# Reshaping a minibinder against the UPF0303 protein AMIS_41730

The starting design is a 63-residue minibinder that rests its second helix, third helix and C-terminal loop against the bacterial UPF0303 protein AMIS_41730.

Target sequence: MSDDDLIKKIESDEQRLVFREFDEDTAWELGSLLVRLARESRLPVAIDIRRGQQQLFHAALPGATAENDSWIERKVRVVQRFDASSYLVGRRLAAKGQTLGAELGVDPALFAAHGGAFPVRVTGAGTIGVVTVSGLPQADDHALVVRALETLIS

Starting design: GYTDEEVEAILRKAAELAEKGLAKPQHLVFGLFIFLQKVESKRMKKKVRRLILRIEREYDGRF

Backbone model:
């Protein structure tokens, strides 16, 4: 898959994976589904769902560490800053031979444009939160989140 | 600041560590992002960016 084809696919996913409503019960359902999917394959991941700065769900599965929590924070900041998944931002930059940094107005110690964080979007309200997985290769972190969203939204 | 020669030496070492599996790719990527901010030469910044992207592409780091 070319870089352009991957970027178009991610853009399409972000436009279609939109909730009609999202509250604490929805966050529990999404987080619990992510935990179930990750446990089925014994994936060593940390999972986080937040609405603004409020943490609505967080789980650390066997093999996840505090380093994953740091990756989660840096990925979340990318979604909040750029209103796009951390994978999409990273793939767009990579296609241009670029990386995050001072030239784009960010501190690279605080941001990670790597797959795994995805905007929680609600019809009529836009992006209201972020769902994040950390612990796998970045394409797999991203794919796990997308799989859970597709299951829950469909 | 770092001279061009110093930057190239650091990049060779980081590439060697990635290639030999002596450092985790995600640690090298993060360290190189930080190092990039300390490099003043636009030419050398481009080389640092290329290595970061190469490591991300060629090695399965865990992020």
């Amino acid at each position: 898959m070319s870089d352009d084809d991957l970027i178009k696919k991610i853009e399409s996913d972000e436009q279609r994976l939109v909730f009609r409503e999202f509250d604490e019960d929805t966050a529990w359902e999404l987080g619990s589904l992510l935990v179930r999917l990750a446990r089925e394959s014994r994936l060593p991941v940390a999972i986080d769902i937040r609405r603004g700065q409020q943490q609505l769900f967080h789980a650390a599965l066997p093999g996840a560490t505090a380093e994953n929590d740091s990756w989660i924070e840096r990925k979340v900041r990318v979604v909040q800053r750029f209103d796009a998944s951390s994978y999409l931002v990273g793939r767009r930059l990579a296609a241009k031979g670029q990386t995050l940094g001072a030239e784009l107005g960010v501190d690279p110690a605080l941001f990670a444009a790597h797959g795994g964080a995805f905007p929680v979007r609600v019809t009529g309200a836009g992006t209201i939160g972020v769902v994040t997985v950390s612990g796998l290769p970045q394409a797999d972190d991203h794919a796990l989140v997308v799989r859970a969203l597709e299951t829950l939204i469909s | 600041g770092y001279t061009d020669e110093e930057v190239e030496a650091i990049l060779r070492k980081a590439a060697e560590l990635a290639e030999k599996g002596l450092a985790k790719p995600q640690h090298l990527v993060f360290g190189l992002f930080i190092f990039l901010q300390k490099v003043e030469s636009k030419r050398m910044k481009k080389k640092v960016r290329r290595l970061i992207l190469r490591i991300e592409r060629e090695y399965d780091g865990r992020f």

Helix 2 lies against target residues including Trp71, Arg74, Pro108 and Ala109. Helix 3 meets the target between Arg91 and Glu103, and the closing loop reaches the target's Lys75, His114 and Ser134 to Pro137.

All structures and binding outcomes here are computed, not measured. Each mutant is made from, and compared with, the best design so far, called the template.

## F63M

What happens when methionine replaces the binder's last residue, Phe63, whose ring lies against target Trp71 and His114?

Result: Predicted binding is much weaker, and no reliable bound arrangement emerges. A flexible chain may anchor the terminus less well than a ring.

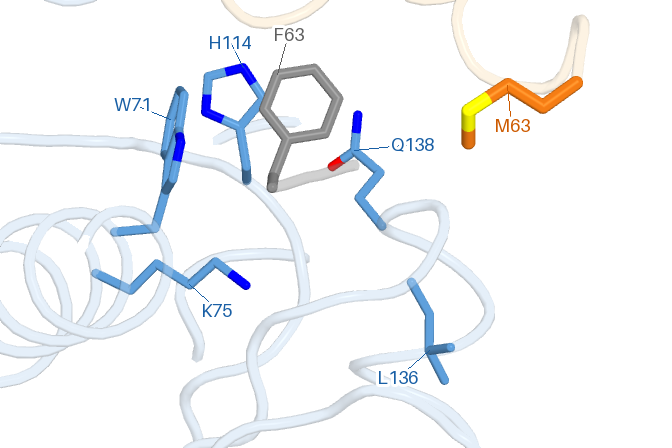
F63M overlaid on the template's pose near target Trp71 and His114, with the old side chain gray, the new one orange and target residues blue. Each close-up shows one of several predicted models, with close polar atoms joined by dashes; a bond that most other predictions lack is treated as absent in the text.

## F30I/E56R/R62Q

Binder Phe30 touches target Arg74 and Ala109, Glu56 forms a salt bridge with target Arg91, and Arg62 lies along target Gly135 and Leu136. What if all three change?

Result: The combination is predicted to impair binding severely, leaving the binder's placement uncertain. Arg56 may repel target Arg91, but no mutation can be singled out.

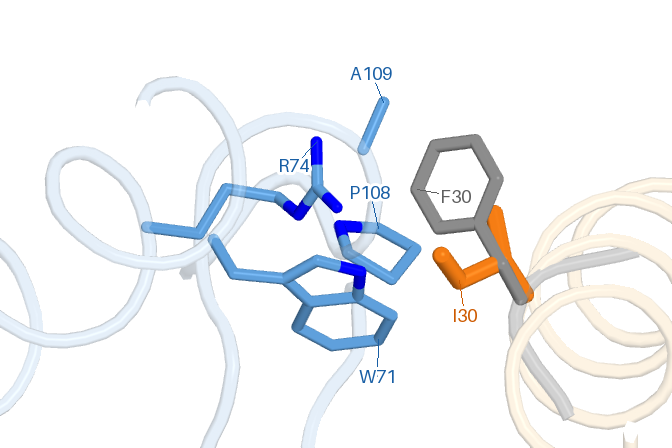
F30I overlaid on the template's pose near target Trp71, Arg74 and Ala109.

## R49F

Arg49, on binder helix 3, forms a salt bridge with target Glu103. How does phenylalanine fare there?

Result: Predicted binding is greatly reduced, with no dependable model of the complex. This site may need a polar side chain.

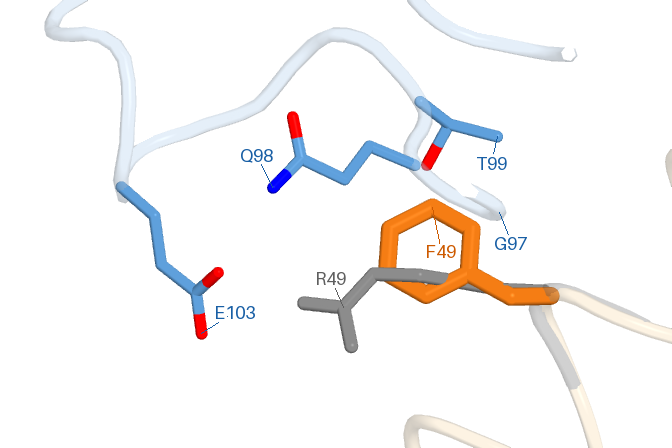
R49F overlaid on the template's pose near target Thr99 and Glu103.

## R49E

What if the same Arg49, paired with target Glu103, becomes glutamate?

Result: Predicted binding is stronger, and this mutant becomes the template. Glu49 hydrogen-bonds to the backbone and side chain of target Thr99 and touches target Ala102. Binder Ile52 also reaches Thr99, and binder Gln37 bonds to the backbone of target Gly101. This hold on the target loop appears to outweigh the lost salt bridge.

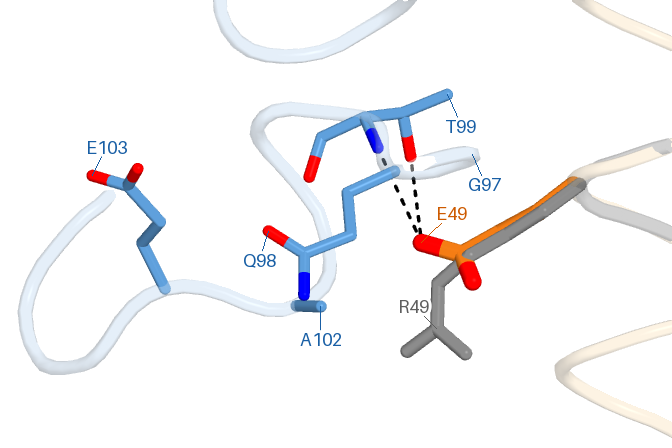
R49E beside target Thr99, Ala102 and Glu103.

## R62F

In the binder's closing loop, Arg62 rests on target Gly135 and Leu136. What does phenylalanine do here?

Result: The predicted effect is strongly negative. The binder cannot be placed with confidence, so contacts offer no explanation.

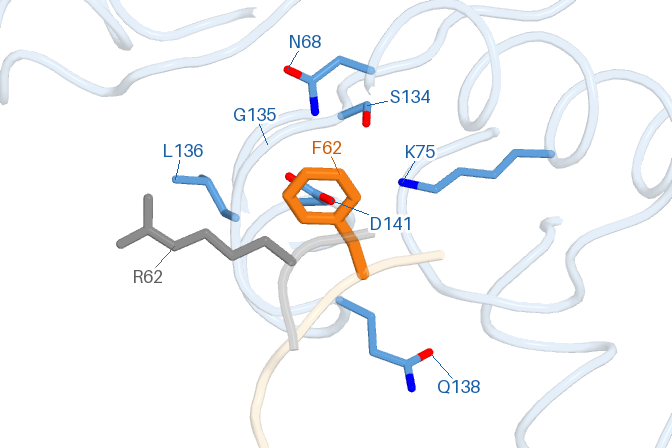
R62F overlaid on the template's pose near target Gly135, Leu136 and Asp141.

## L53F

Leu53, on binder helix 3, sits against target Ala94, Gly97 and Thr99. What comes of enlarging it to phenylalanine?

Result: Predicted binding is far weaker, and no convincing complex forms. The ring may be too bulky for so close an approach to the target.

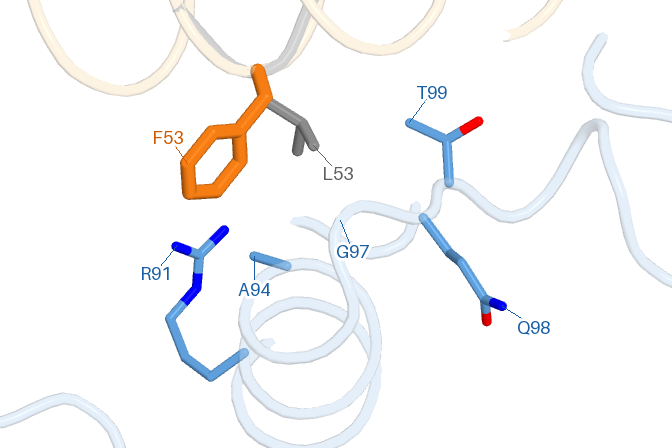
L53F overlaid on the template's pose near target Ala94, Gly97 and Thr99.

## F33L

Phe33, on binder helix 2, contacts target Thr99, Pro108 and His114. How does leucine compare?

Result: Predicted binding is greatly improved, and the mutation is carried forward. Leu33 keeps target Thr99 and Pro108 but leaves His114. Binder Phe63 gains contact with target Gln138, while binder Gln37 loses its bond to target Gly101. The smaller side chain may let its neighbours settle more comfortably.

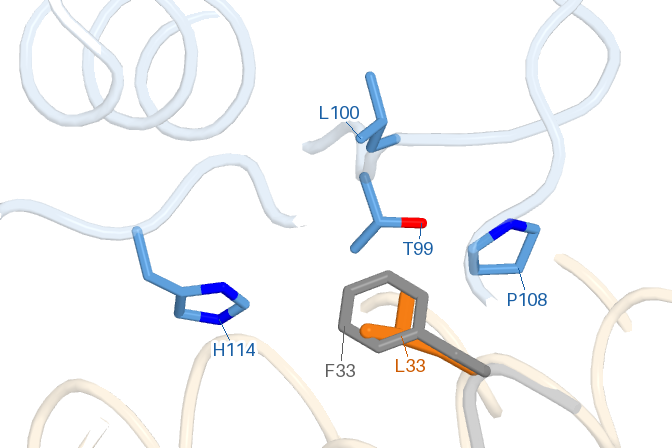
F33L among target Thr99, Pro108 and His114.

## F63M with Leu33

Binder Phe63 now touches target Trp71, His114 and Gln138. How does methionine behave in this setting?

Result: Predicted binding is reduced. Met63 still reaches target Trp71 and His114 but loses the Gln138 contact and a backbone hydrogen bond to target Gly135, suggesting a looser terminus.

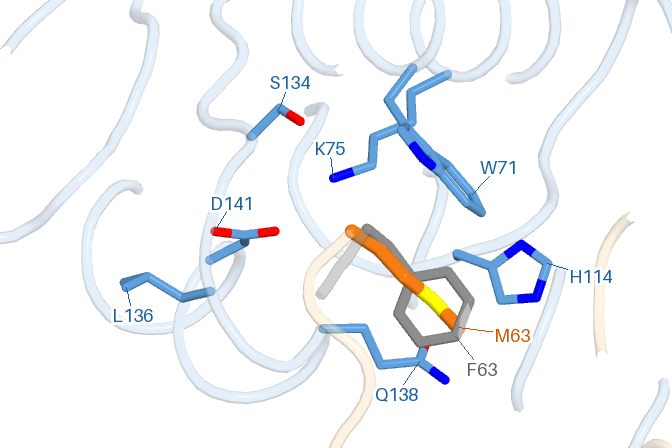
F63M among target Trp71, His114 and Gln138.

## G61V

Gly61, in the binder's loop, only grazes target Leu136, Pro137 and Gln138. What if it becomes valine?

Result: The mutation is predicted to impair binding greatly. Val61 adds no firm contact. Binder Asp60 leaves target Pro137, and binder Arg62 shifts from target Gly135 toward that proline. Valine's more restricted backbone may distort the loop.

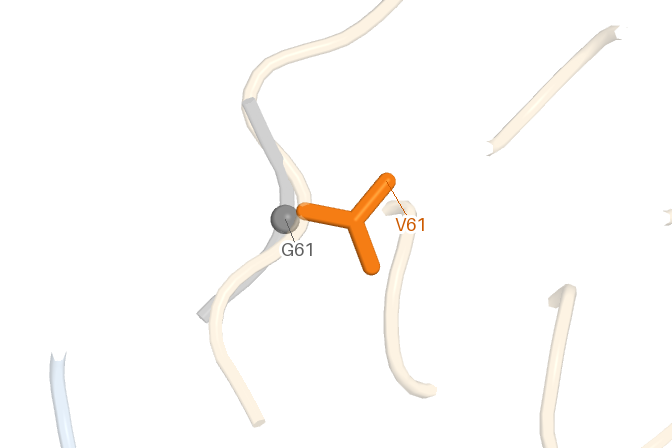
G61V, with no target residue near enough to be drawn.

## F63L

What does leucine do in place of binder Phe63, against target Trp71, His114 and Gln138?

Result: Predicted binding is much weaker. Leu63 keeps those neighbours but loses the backbone bond to target Gly135, and binder Glu49 parts from target Gln98. These small changes do not readily explain so large an effect.

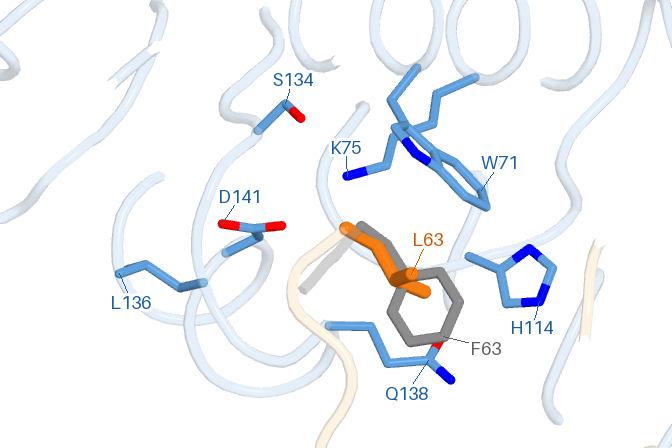
F63L among target Trp71, His114 and Gln138.

## Q26E

Gln26, on binder helix 2, now only brushes target Glu67 and Trp71. What follows from making it glutamate?

Result: Predicted binding is essentially unchanged, and the template keeps Gln26. Glu26 rests on target Trp71 but brings its negative charge near target Glu67, effects that may cancel.

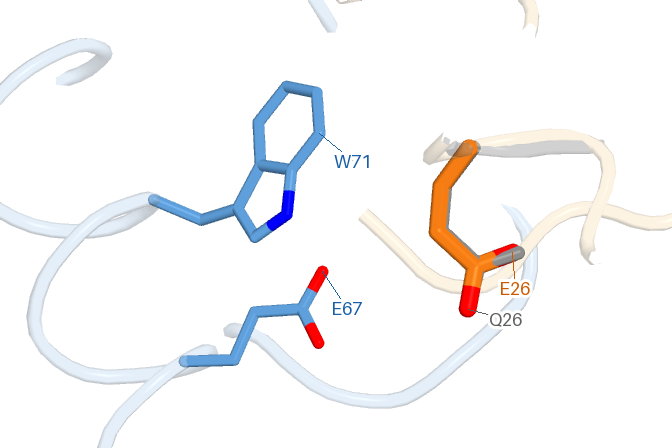
Q26E beside target Glu67 and Trp71.

## L17M/E56D/G61V

In the binder, Leu17 on helix 1 has no lasting target contact, Glu56 bonds to target Arg91 and His114, and Gly61 skims target Leu136 to Gln138. What do these mutations do together?

Result: The predicted effect is positive, and all three enter the template. Met17 stays off the interface. Asp56 keeps both partners and adds a hydrogen bond to target Gln138, which Val61 now touches and bonds to, backbone to backbone. Since G61V alone is predicted to impair binding, the shorter aspartate may help accommodate valine, although its contribution is not isolated.

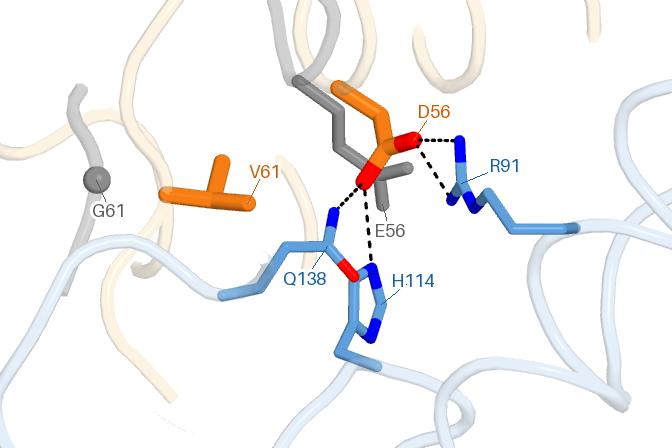
E56D and G61V beside target Arg91, His114 and Gln138.

## D60H/V61F/F63D

In the binder's loop, Asp60 touches target Pro137, Val61 holds target Gln138, and Phe63 meets target Trp71, Lys75 and His114. What if all three are replaced?

Result: Predicted binding is sharply reduced, with no trustworthy placement. Putting a charge against target Trp71 or crowding the loop with rings could each contribute.

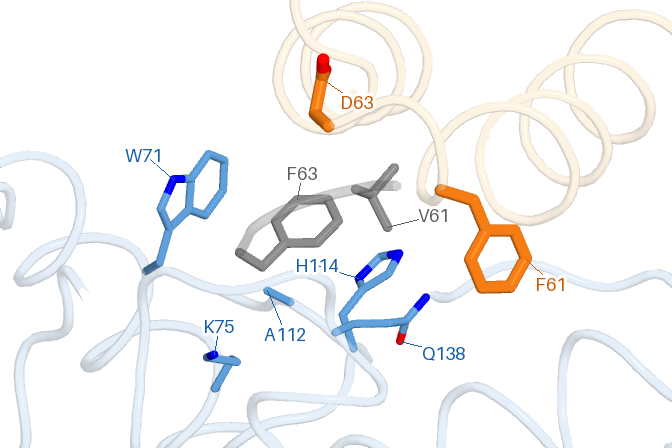
F63D and V61F overlaid on the template's pose near target Trp71, His114 and Gln138.

## D60I

How does isoleucine fare in place of binder Asp60, against target Pro137?

Result: The predicted effect is strongly negative. Ile60 still touches the proline, but binder Asp56 loses its bond to target His114, Val61 its packing against target Gln138, and Phe63 its packing against target Lys75. Aspartate may help set the loop's shape.

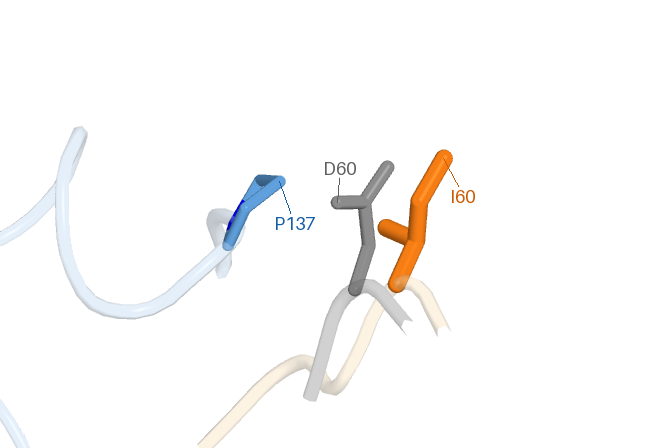
D60I beside target Pro137.

## F30W/K46N/E49H

Binder Phe30 contacts target Trp71, Arg74 and Ala109, while on helix 3 Lys46 bonds to the backbone of target Gly97 and Glu49 to target Thr99. What does changing them together do?

Result: Predicted binding is far weaker. Trp30 and His49 keep those partners, but Asn46 makes no steady contact, and binder Val61 lets go of target Gln138. The lost bonds or the larger ring may be responsible.

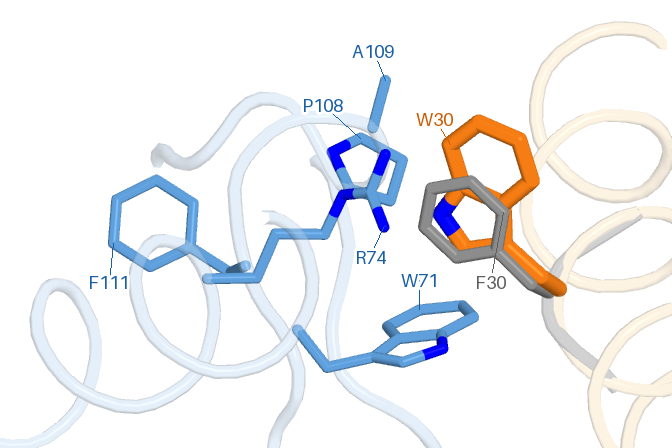
F30W among target Trp71, Arg74 and Ala109.

## F63A

What happens when binder Phe63, lying against target Trp71, Lys75 and His114, becomes alanine?

Result: Predicted binding is weaker. Ala63 retains these neighbours, and its backbone still bonds to target Lys75 and Ser134, but binder Phe30 leaves target Trp71. A methyl group probably fills too little of the site.

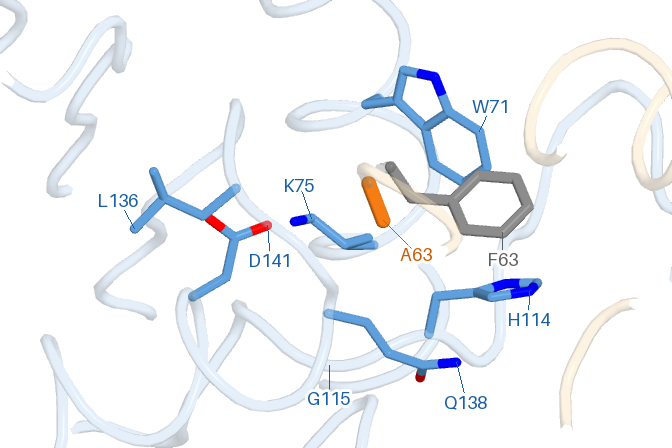
F63A among target Trp71, Lys75 and His114.

## F63L with Met17, Asp56 and Val61

On this template, how does leucine compare with binder Phe63 against target Trp71, Lys75 and His114?

Result: Predicted binding is about the same, and Phe63 stays. Leu63 makes the same contacts, while binder Phe30 shifts toward target Ala112 and His114. The template already lacks the backbone bond to target Gly135 that leucine lost before, which may partly explain the tolerance.

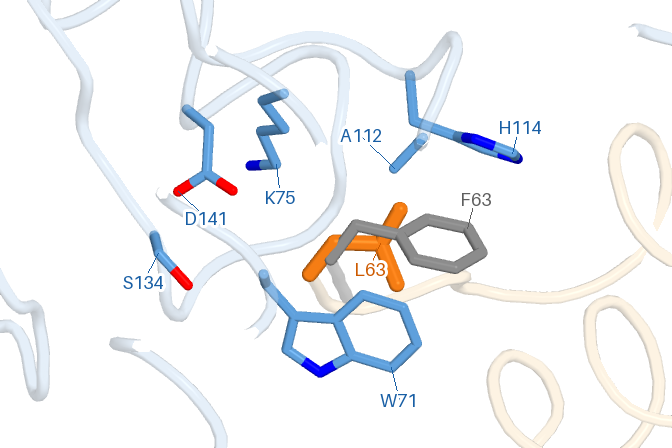
F63L among target Trp71, Lys75, Ala112 and His114.

## F30Y

Binder Phe30 sits against target Trp71, Arg74 and Ala109. What does tyrosine's hydroxyl change?

Result: The mutation is predicted to impair binding. Tyr30 keeps those contacts and adds hydrogen bonds to target Arg74 and the Ala109 backbone. These may not repay the cost of stripping water from the hydroxyl.

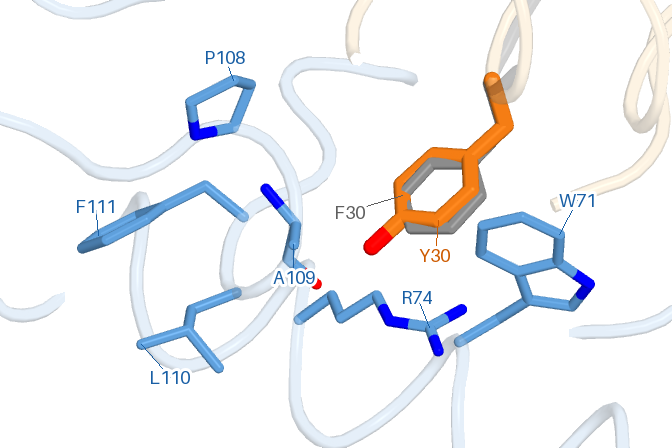
F30Y among target Trp71, Arg74 and Ala109.

## V61A

Binder Val61 leans on target Gln138 and shares a backbone hydrogen bond with it. What if it becomes alanine?

Result: Predicted binding is reduced. Ala61 loses both interactions, suggesting that on this template valine's bulk helps seat the loop.

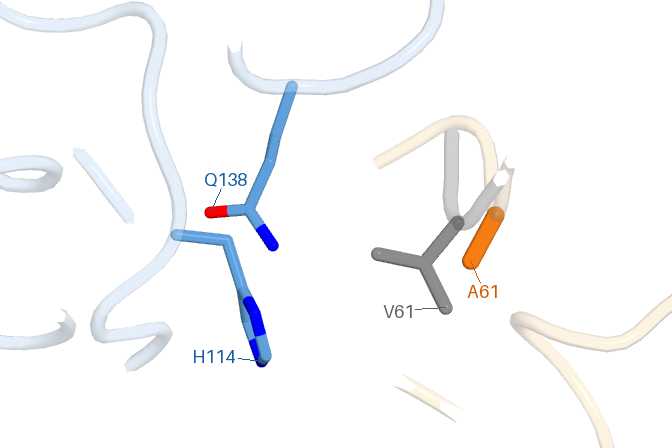
V61A beside target His114 and Gln138.

## The final design

The best design overall carries L17M/F33L/R49E/E56D/G61V. Its predicted binding is much stronger than the starting design's, and its interface is modelled with confidence.

Final sequence: GYTDEEVEAILRKAAEMAEKGLAKPQHLVFGLLIFLQKVESKRMKKKVERLILRIDREYDVRF

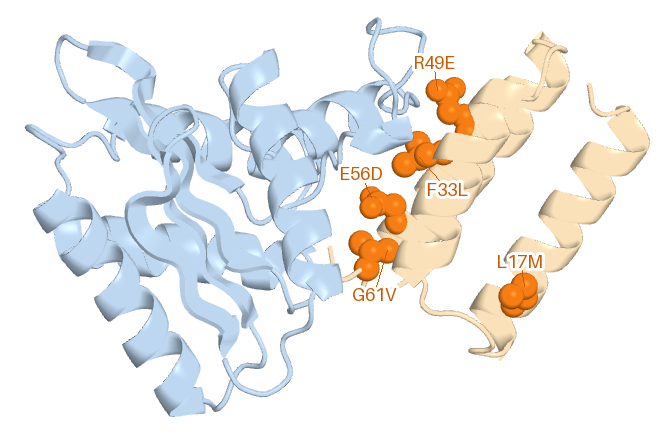
The whole final complex, with the target pale blue, the binder pale orange and side chains that differ from the start as orange spheres.

## What does this target want from a binder?

On binder helix 2, the predictions favor nonpolar side chains of well-matched size: Phe30 against target Trp71, Arg74 and Ala109, and leucine rather than phenylalanine at position 33, beside target Thr99.

On helix 3, they favor Glu49 hydrogen-bonding to target Thr99, even with the acidic target Glu103 nearby. A compact Leu53 fits against target Ala94 and Gly97, and an acid at position 56 pairs with target Arg91.

In the closing loop, they favor Asp60 and Arg62 around target Pro137, and Val61 on target Gln138 when it comes with Asp56 and Met17. Phenylalanine is the most dependable choice at position 63, against target Trp71 and His114; leucine matches it only in the final setting.

The predictions argue against phenylalanine at binder positions 49, 53 and 62, tyrosine at 30, isoleucine at 60, and methionine or alanine at 63. They also caution that extra hydrogen bonds need not help, and that a loop mutation's effect depends on the template that receives it.